User: Which surface does this nanobody cover on its target, an mRNA interferase from Streptosporangiaceae?

Target: MRVLQGEIWLTEFGQDVGNERSGRRPVLIISNDNFNDTIPGLTIVAPMTSRSRGWMSHVKVEPAATGLDRVSWIMTEQVRAVSRRRFMTQIGTASKETVAEVTDLMRKLL

Starting nanobody: DVQLQASGGGSVQAGGSLRLSCVASQNVLSNNVGGWYRQVPGSQRERVALILRNGINYAGSVEGRFTISRDNAKNSIYLQMNNLKPEDSAVYYCRAVDDRDYWGQGTQVTVSS

The predicted pose of the binder on its target:
Amino acid sequence: MRVLQGEIWLTEFGQDVGNERSGRRPVLIISNDNFNDTIPGLTIVAPMTSRSRGWMSHVKVEPAATGLDRVSWIMTEQVRAVSRRRFMTQIGTASKETVAEVTDLMRKLL
Amino acid sequence: DVQLQASGGGSVQAGGSLRLSCVASQNVLSNNVGGWYRQVPGSQRERVALILRNGINYAGSVEGRFTISRDNAKNSIYLQMNNLKPEDSAVYYCRAVDDRDYWGQGTQVTVSS
């Protein structure tokens, strides 16, 4: 299964607490296309939430910018690698400009 | 410079059909995410239909009535709207996603009861 940077996928996680109890979350693909094509089975993502927390590490995105049904926040502090086997279906896409905003914010956390 | 031109709107009675067209001045609809959104005054633009790399998504309110399609040779996407309802009345905008979001000017759809 091939995924591209900027795509938004519904993703299956294991047992979760709080916002994660459903086990299914949208994620933004943040690893670049070369990484996604080269590294076996893993993709680097930022999970998304529909709940506003006001954290400086969250990027707010409007439905028009993602194709999702509601305002979402990309949680850059929760960046993680996930197996591509966990990706269920593509539900949206962000522009390169939006991805750059996310990655620029992540750089400021490192 | 990328321009999107939306057309095909108009007035129709409930139960009628319309077909919207969106033509891009450059090749941004053939290989990219494209879609249709709509807006009534005082509300945010809402997703109607998206063509994604890995599928097509519809808003629940239009599923089964609307069909999005793409013609790569014409750099165009379309929205076939069947069984129209008064709540479908809005300005309809097309979108293409590439380096940034590109939007058409919009085309008005008015459905009377």

Reply: It covers a patch centred on the target's Gln90 to Thr93 strand. CDR2 meets that strand and the N-terminal residues Arg2, Leu4, Glu7 and Trp9, while CDR1 touches Thr93. CDR3 reaches the start of a helix at Lys96 and Glu97 and joins the framework in covering the stretch from Ala64 to Asp69. Numbering is sequential along each chain, with no antibody scheme. All structures and binding effects here are computed rather than measured.

User: Would mutating the binder's aspartate 98 to glycine be expected to raise or lower binding?

Reply: Raise it, most likely. This CDR3 residue makes a backbone-to-backbone hydrogen bond with the target's Lys96 both before and after, so the contacts don't explain the gain. Glycine may let the loop adopt the required shape with less strain. This variant becomes the running best.

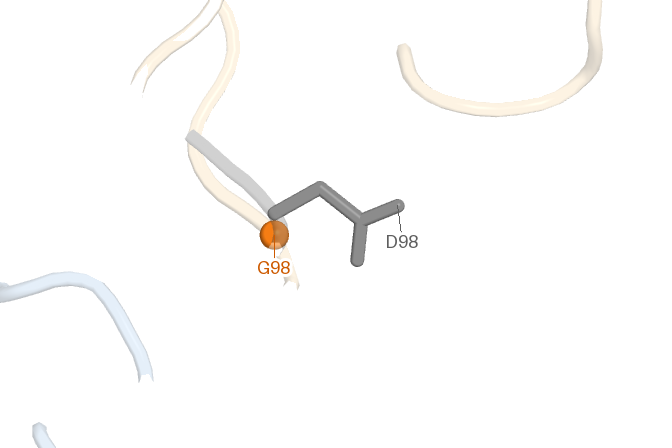
Aspartate 98 to glycine, with the old side chain gray and the new orange; target residues, blue in these close-ups, are too distant to be drawn here. The close-ups each come from a single predicted structure, whose polar contacts are dashed; the text goes by what most predictions agree on, which may be fewer bonds.

User: Does the arginine 100 to lysine variant show enhanced predicted affinity over the running best?

Reply: No, comparable. In CDR3, Arg100 only grazes the target's Ser95 and Glu97, and lysine rests against Glu97. Both offer a flexible, positive side chain near an acidic residue, which may make them interchangeable. Arg100 stays.

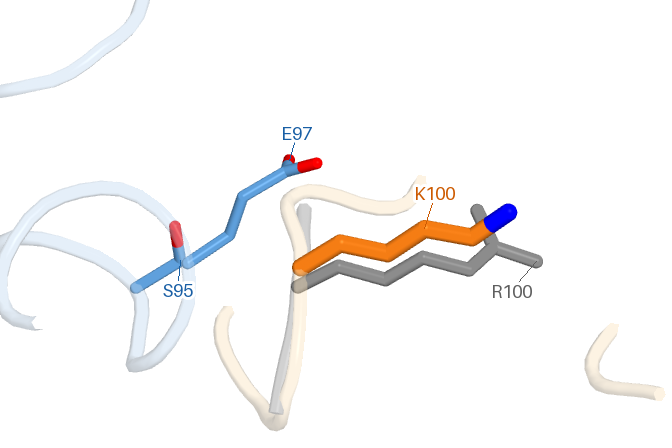
Arginine 100 to lysine, with the target's Ser95 and Glu97.

User: Would valine 33 to alanine make the binder better?

Reply: Probably, yes. This CDR1 position lies against the target's Thr93 with either side chain. Alanine keeps the contact with less bulk, so it may let the strand sit more comfortably against the binder. Ala33 joins Gly98 in the running best.

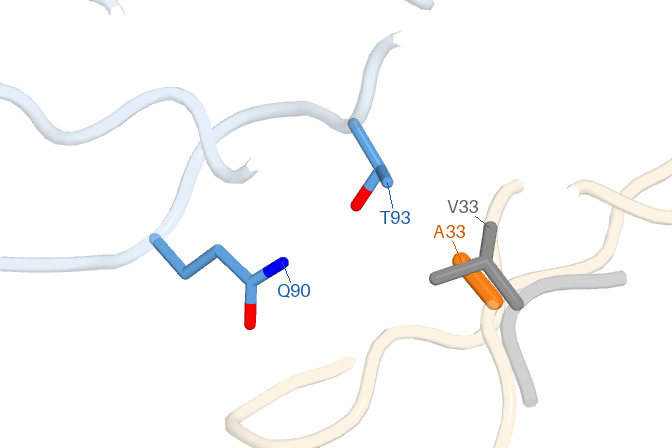
Valine 33 to alanine, with the target's Gln90 and Thr93.

User: With Ala33 in place, does arginine 100 to lysine make this a better binder?

Reply: No, it's predicted to be no different. Arg100 now leans on the target's Glu97, and lysine does the same, so the swap adds no evident interaction. The running best keeps arginine.

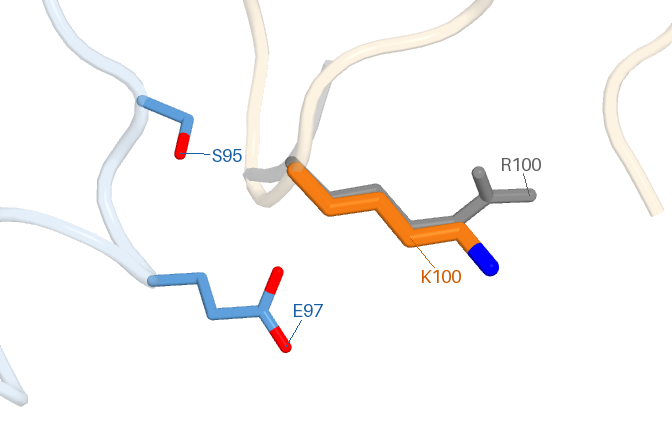
Arginine 100 to lysine in the Ala33 design, with the target's Ser95 and Glu97.

User: Is a variant with asparagine 31 to threonine and asparagine 54 to threonine expected to keep, gain or lose binding?

Reply: It is likely to gain binding. Position 31, in CDR1, has no lasting target contact with either residue. In CDR2, Asn54 lies against the target's Trp9 and hydrogen-bonds to Gln90 through both backbone and side chain. Threonine preserves all this and also nestles against Gln90, plausibly helped by its methyl group. Since the mutations come together, neither can take the credit alone. Both enter the running best.

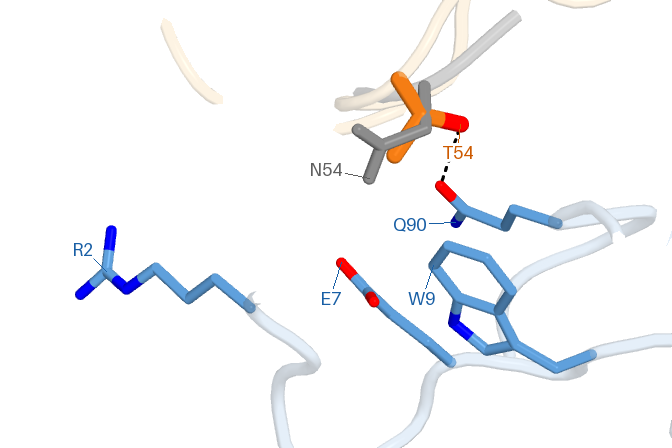
Asparagine 54 to threonine, with the target's Arg2, Glu7, Trp9 and Gln90.

User: Relative to the running best, would leucine 52 to isoleucine be expected to raise or lower binding?

Reply: Lower it, most likely. Leu52 in CDR2 lies along the target's Gln90, Ile91 and Gly92, whereas isoleucine reaches only Gln90. The salt bridge from the binder's framework Arg47 to the target's Asp69 also disappears. The side chains are equal in size, but isoleucine branches closer to the backbone, which seems to fit this strand poorly. Leu52 stays.

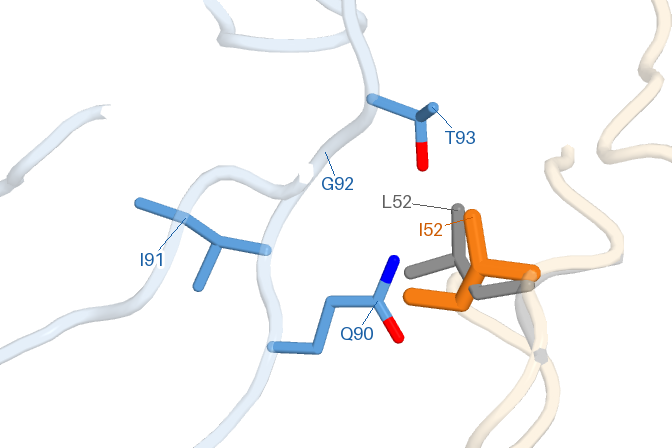
Leucine 52 to isoleucine, with the target's Gln90, Ile91, Gly92 and Thr93.

User: Does combining arginine 95 to lysine with aspartate 99 to arginine enhance predicted affinity?

Reply: No, it is greatly diminished. In the running best, CDR3's Arg95 rests on the target's Ala65 and hydrogen-bonds to the backbone of Ala64, Ala65 and Thr93, while Asp99 pairs its backbone with that of Glu97. The variant has no reliable placement on the target, so its contacts are unknown. Lysine lacks arginine's broad hydrogen-bonding group, and Arg99 reverses a charge near the target's Lys96; either could be responsible. Neither is kept.

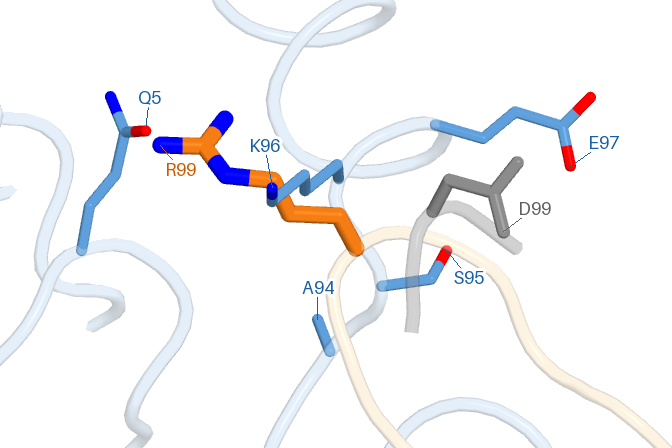
Aspartate 99 to arginine, overlaid on the earlier design's pose, with the target's Gln5, Ala94, Ser95, Lys96 and Glu97.

User: Would valine 97 to proline make the binder better?

Reply: Probably not; it looks unchanged. Val97 in CDR3 touches the target's Thr93 and Ser95, and proline retains only Thr93. The binder's Asp99 gains a salt bridge to Lys96, but Arg47 loses its bridge to Asp69, and framework Gln44 loses a hydrogen bond to the target's Glu62. These changes may roughly cancel. Val97 stays.

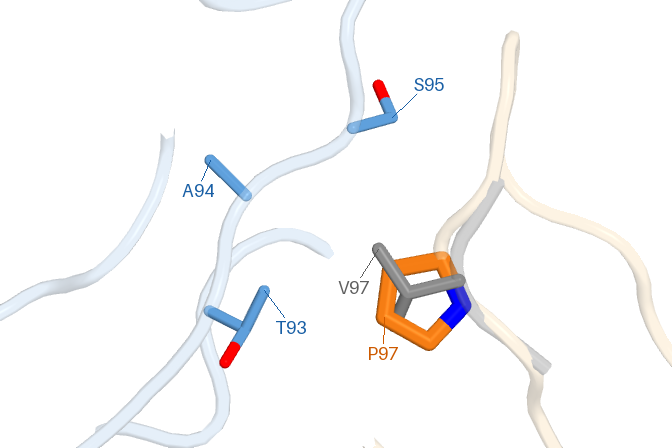
Valine 97 to proline, with the target's Thr93, Ala94 and Ser95.

User: Does aspartate 99 to asparagine make this a better binder?

Reply: No, a worse one, by prediction. Asparagine keeps the backbone bond to the target's Glu97 and adds one to Lys96, though the binder's Gln44 lets go of Glu62. The local contacts don't account for the decline. One possibility is that aspartate's negative charge is useful near Lys96, even without a steady salt bridge. Asp99 stays.

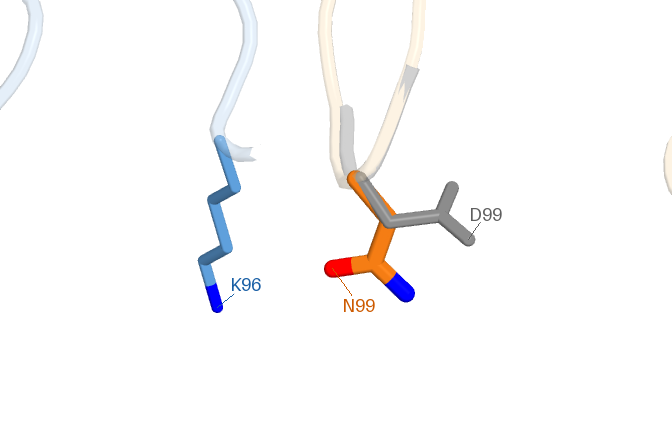
Aspartate 99 to asparagine, with the target's Lys96.

User: Is arginine 95 to leucine, together with aspartate 99 to asparagine, expected to keep, gain or lose binding?

Reply: It is likely to lose a great deal. The modelling finds no dependable arrangement for this complex. Asn99 alone does less harm, which implicates Leu95 in the further drop. Its hydrocarbon side chain cannot supply Arg95's hydrogen bonds to the target backbone at Ala64, Ala65 and Thr93. Both mutations are dropped.

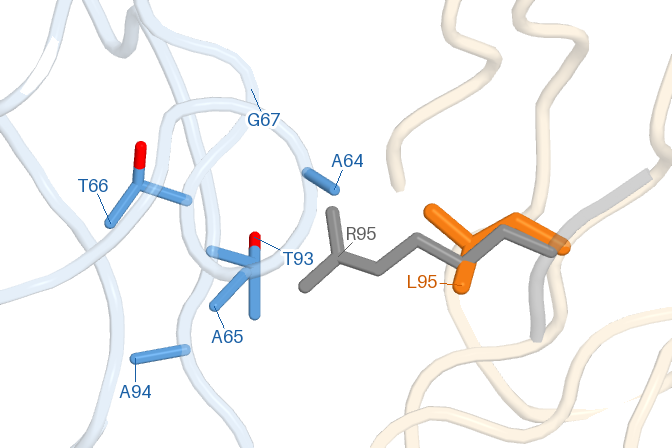
Arginine 95 to leucine, overlaid on the earlier design's pose, with the target's Ala64, Ala65, Thr66, Gly67, Thr93 and Ala94.

User: Would arginine 53 to asparagine plus arginine 100 to lysine be expected to raise or lower binding?

Reply: Lower it, most likely. Arg53 in CDR2 hydrogen-bonds to the backbone of the target's Arg2, lies against Leu4 and forms a salt bridge with Glu7. The shorter, neutral asparagine manages only a hydrogen bond to Glu7. Lys100 still touches Glu97, and the binder's Asp99 gains a salt bridge to Lys96. Since Lys100 alone makes little difference, the lost reach and charge at position 53 are the likelier cause. Both arginines stay.

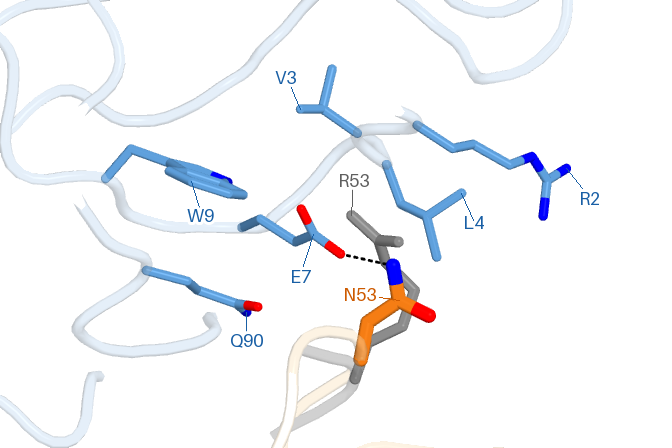
Arginine 53 to asparagine, with the target's Arg2, Val3, Leu4, Glu7, Trp9 and Gln90.

User: Does the leucine 52 to threonine variant show enhanced predicted affinity?

Reply: No, diminished. Threonine touches and hydrogen-bonds to the target's Gln90 but gives up leucine's contacts with Ile91 and Gly92. Elsewhere, the binder's Arg47 loses its bridge to Asp69, Leu50 leaves Gly67, and Thr54 loses its backbone bond to Gln90. As with isoleucine, early branching seems to leave the strand poorly covered, and the new polar bond does not compensate. Leu52 stays.

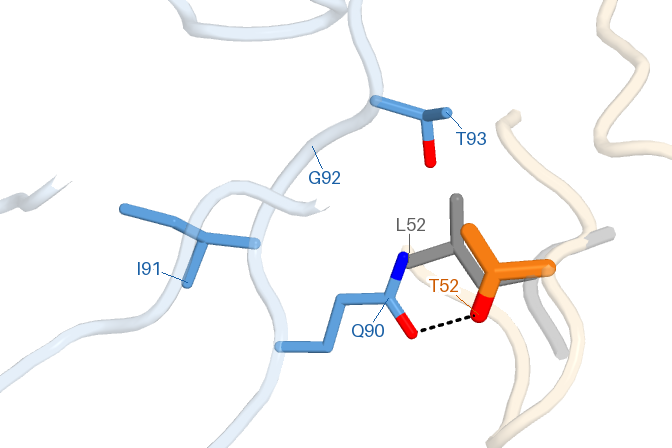
Leucine 52 to threonine, with the target's Gln90, Ile91, Gly92 and Thr93.

User: Would arginine 53 to lysine with arginine 95 to histidine make the binder better?

Reply: Probably not; it looks far worse. Lys53 preserves arginine's interactions with the target's Arg2, Leu4 and Glu7, and also rests against Glu7. His95, however, merely brushes Ala64, and the hydrogen bonds to the target backbone are gone. That points to position 95, where histidine may be too short, although neither mutation is isolated here. The running best is unchanged.

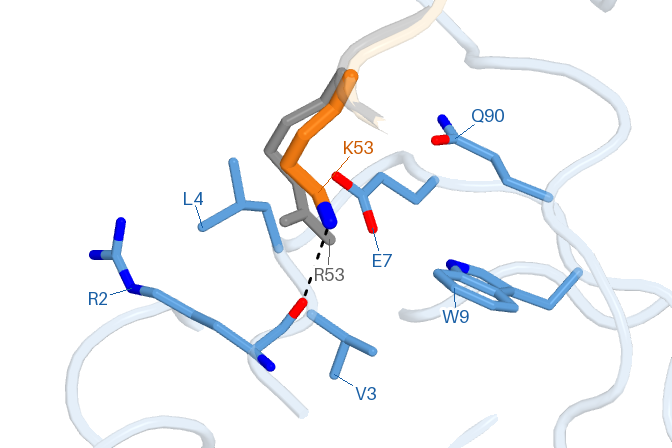
Arginine 53 to lysine, with the target's Arg2, Val3, Leu4, Glu7, Trp9 and Gln90.

User: Does aspartate 99 to isoleucine make this a better binder?

Reply: No, it is predicted to be a much worse one, with no trustworthy position on the target. Asp99 bonds to the target's Glu97 through its backbone, yet its side chain appears to matter. Like asparagine, isoleucine removes the negative charge, and its branched, nonpolar bulk may also disturb the loop at this polar site. Asp99 stays.

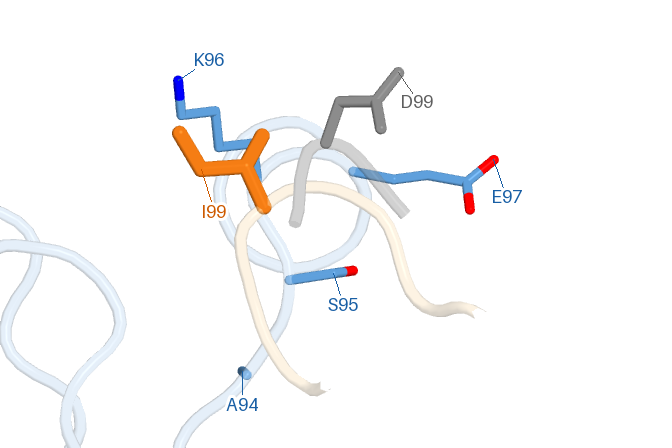
Aspartate 99 to isoleucine, overlaid on the earlier design's pose, with the target's Ala94, Ser95, Lys96 and Glu97.

User: Is threonine 54 to tyrosine, combined with arginine 95 to methionine, expected to keep, gain or lose binding?

Reply: It is likely to lose binding. Tyr54 touches the target's Met1 and Trp9 and keeps the backbone bond to Gln90, but loses threonine's side-chain contacts there. Met95 only skims Ala64, without arginine's hydrogen bonds.

The interface also shifts. The binder's Leu52, Arg53 and Asn57 gain contacts with the target's Thr93, Gln90 and Ile91, respectively, while Gln44, Arg47 and Arg100 lose theirs with Glu62, Asp69 and Glu97. The new contacts may explain why the decline is milder than in the other position 95 variants. Neither mutation is kept.

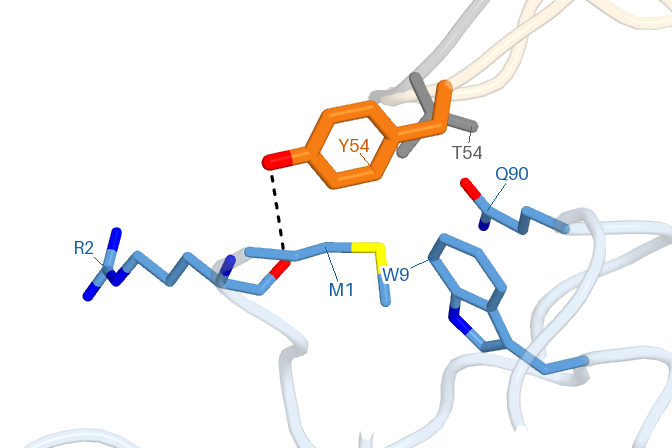
Threonine 54 to tyrosine in the Met95 variant, with the target's Met1, Arg2, Trp9 and Gln90.

User: Would threonine 54 to tyrosine alone be expected to raise or lower binding?

Reply: Lower it, most likely. Tyrosine retains the contact with the target's Trp9 and the backbone bond to Gln90, and adds a hydrogen bond to Arg2's backbone. The binder's Arg53 also gains a backbone bond to Gln90. But threonine's side-chain contacts with Gln90 vanish again, as do the binder's Gln44 and Arg47 links to Glu62 and Asp69. The large ring may nudge the nanobody out of its preferred position. Thr54 stays.

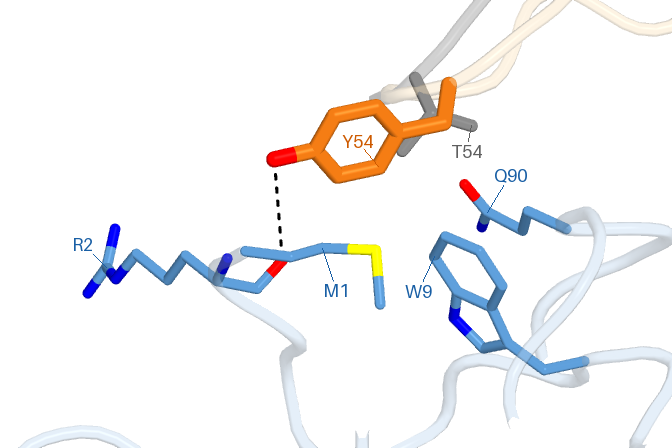
Threonine 54 to tyrosine alone, with the target's Met1, Arg2, Trp9 and Gln90.

User: Which design is best overall, and what does this target want from a binder?

Reply: The best carries asparagine 31 to threonine, valine 33 to alanine, asparagine 54 to threonine and aspartate 98 to glycine. It is predicted to bind far better than the starting nanobody, with a confidently modelled interface.

Final nanobody: DVQLQASGGGSVQAGGSLRLSCVASQNVLSTNAGGWYRQVPGSQRERVALILRTGINYAGSVEGRFTISRDNAKNSIYLQMNNLKPEDSAVYYCRAVGDRDYWGQGTQVTVSS

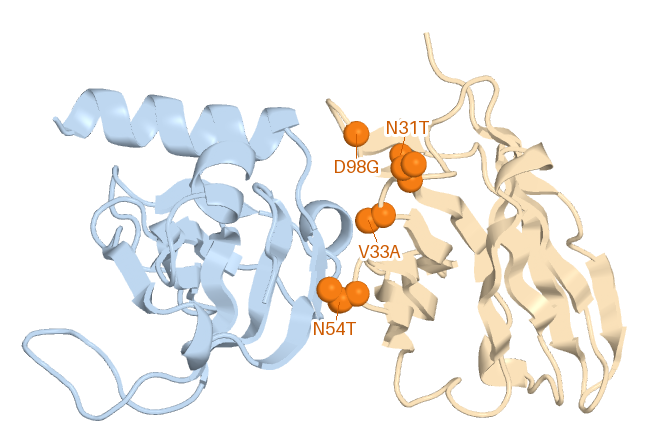
The whole final complex, with the target pale blue, the binder pale orange and the side chains that differ from the start as orange spheres.

In CDR2, the predictions favor leucine at 52 to cover the target's Gln90 to Gly92, a long, positive side chain at 53 to reach Glu7, and a compact polar residue at 54 to bond with Gln90. In CDR1, they favor a small alanine at 33 against Thr93.

In CDR3, they favor glycine at 98 and aspartate at 99, whose backbones pair with the target's Lys96 and Glu97. Arginine at 95 appears to tie the target's Ala64 and Ala65 to its Thr93; every variant replacing it fares worse, though each carries another mutation too. Proline at 97 and lysine at 100 are tolerated without predicted gain. The framework's Tyr37, Gln44, Arg47 and Trp103 complete the interface along the target's Glu62 to Asp69.

The predictions argue against early-branching side chains at 52, a short neutral one at 53, a bulky ring at 54, and giving up Arg95 or the negative charge at 99.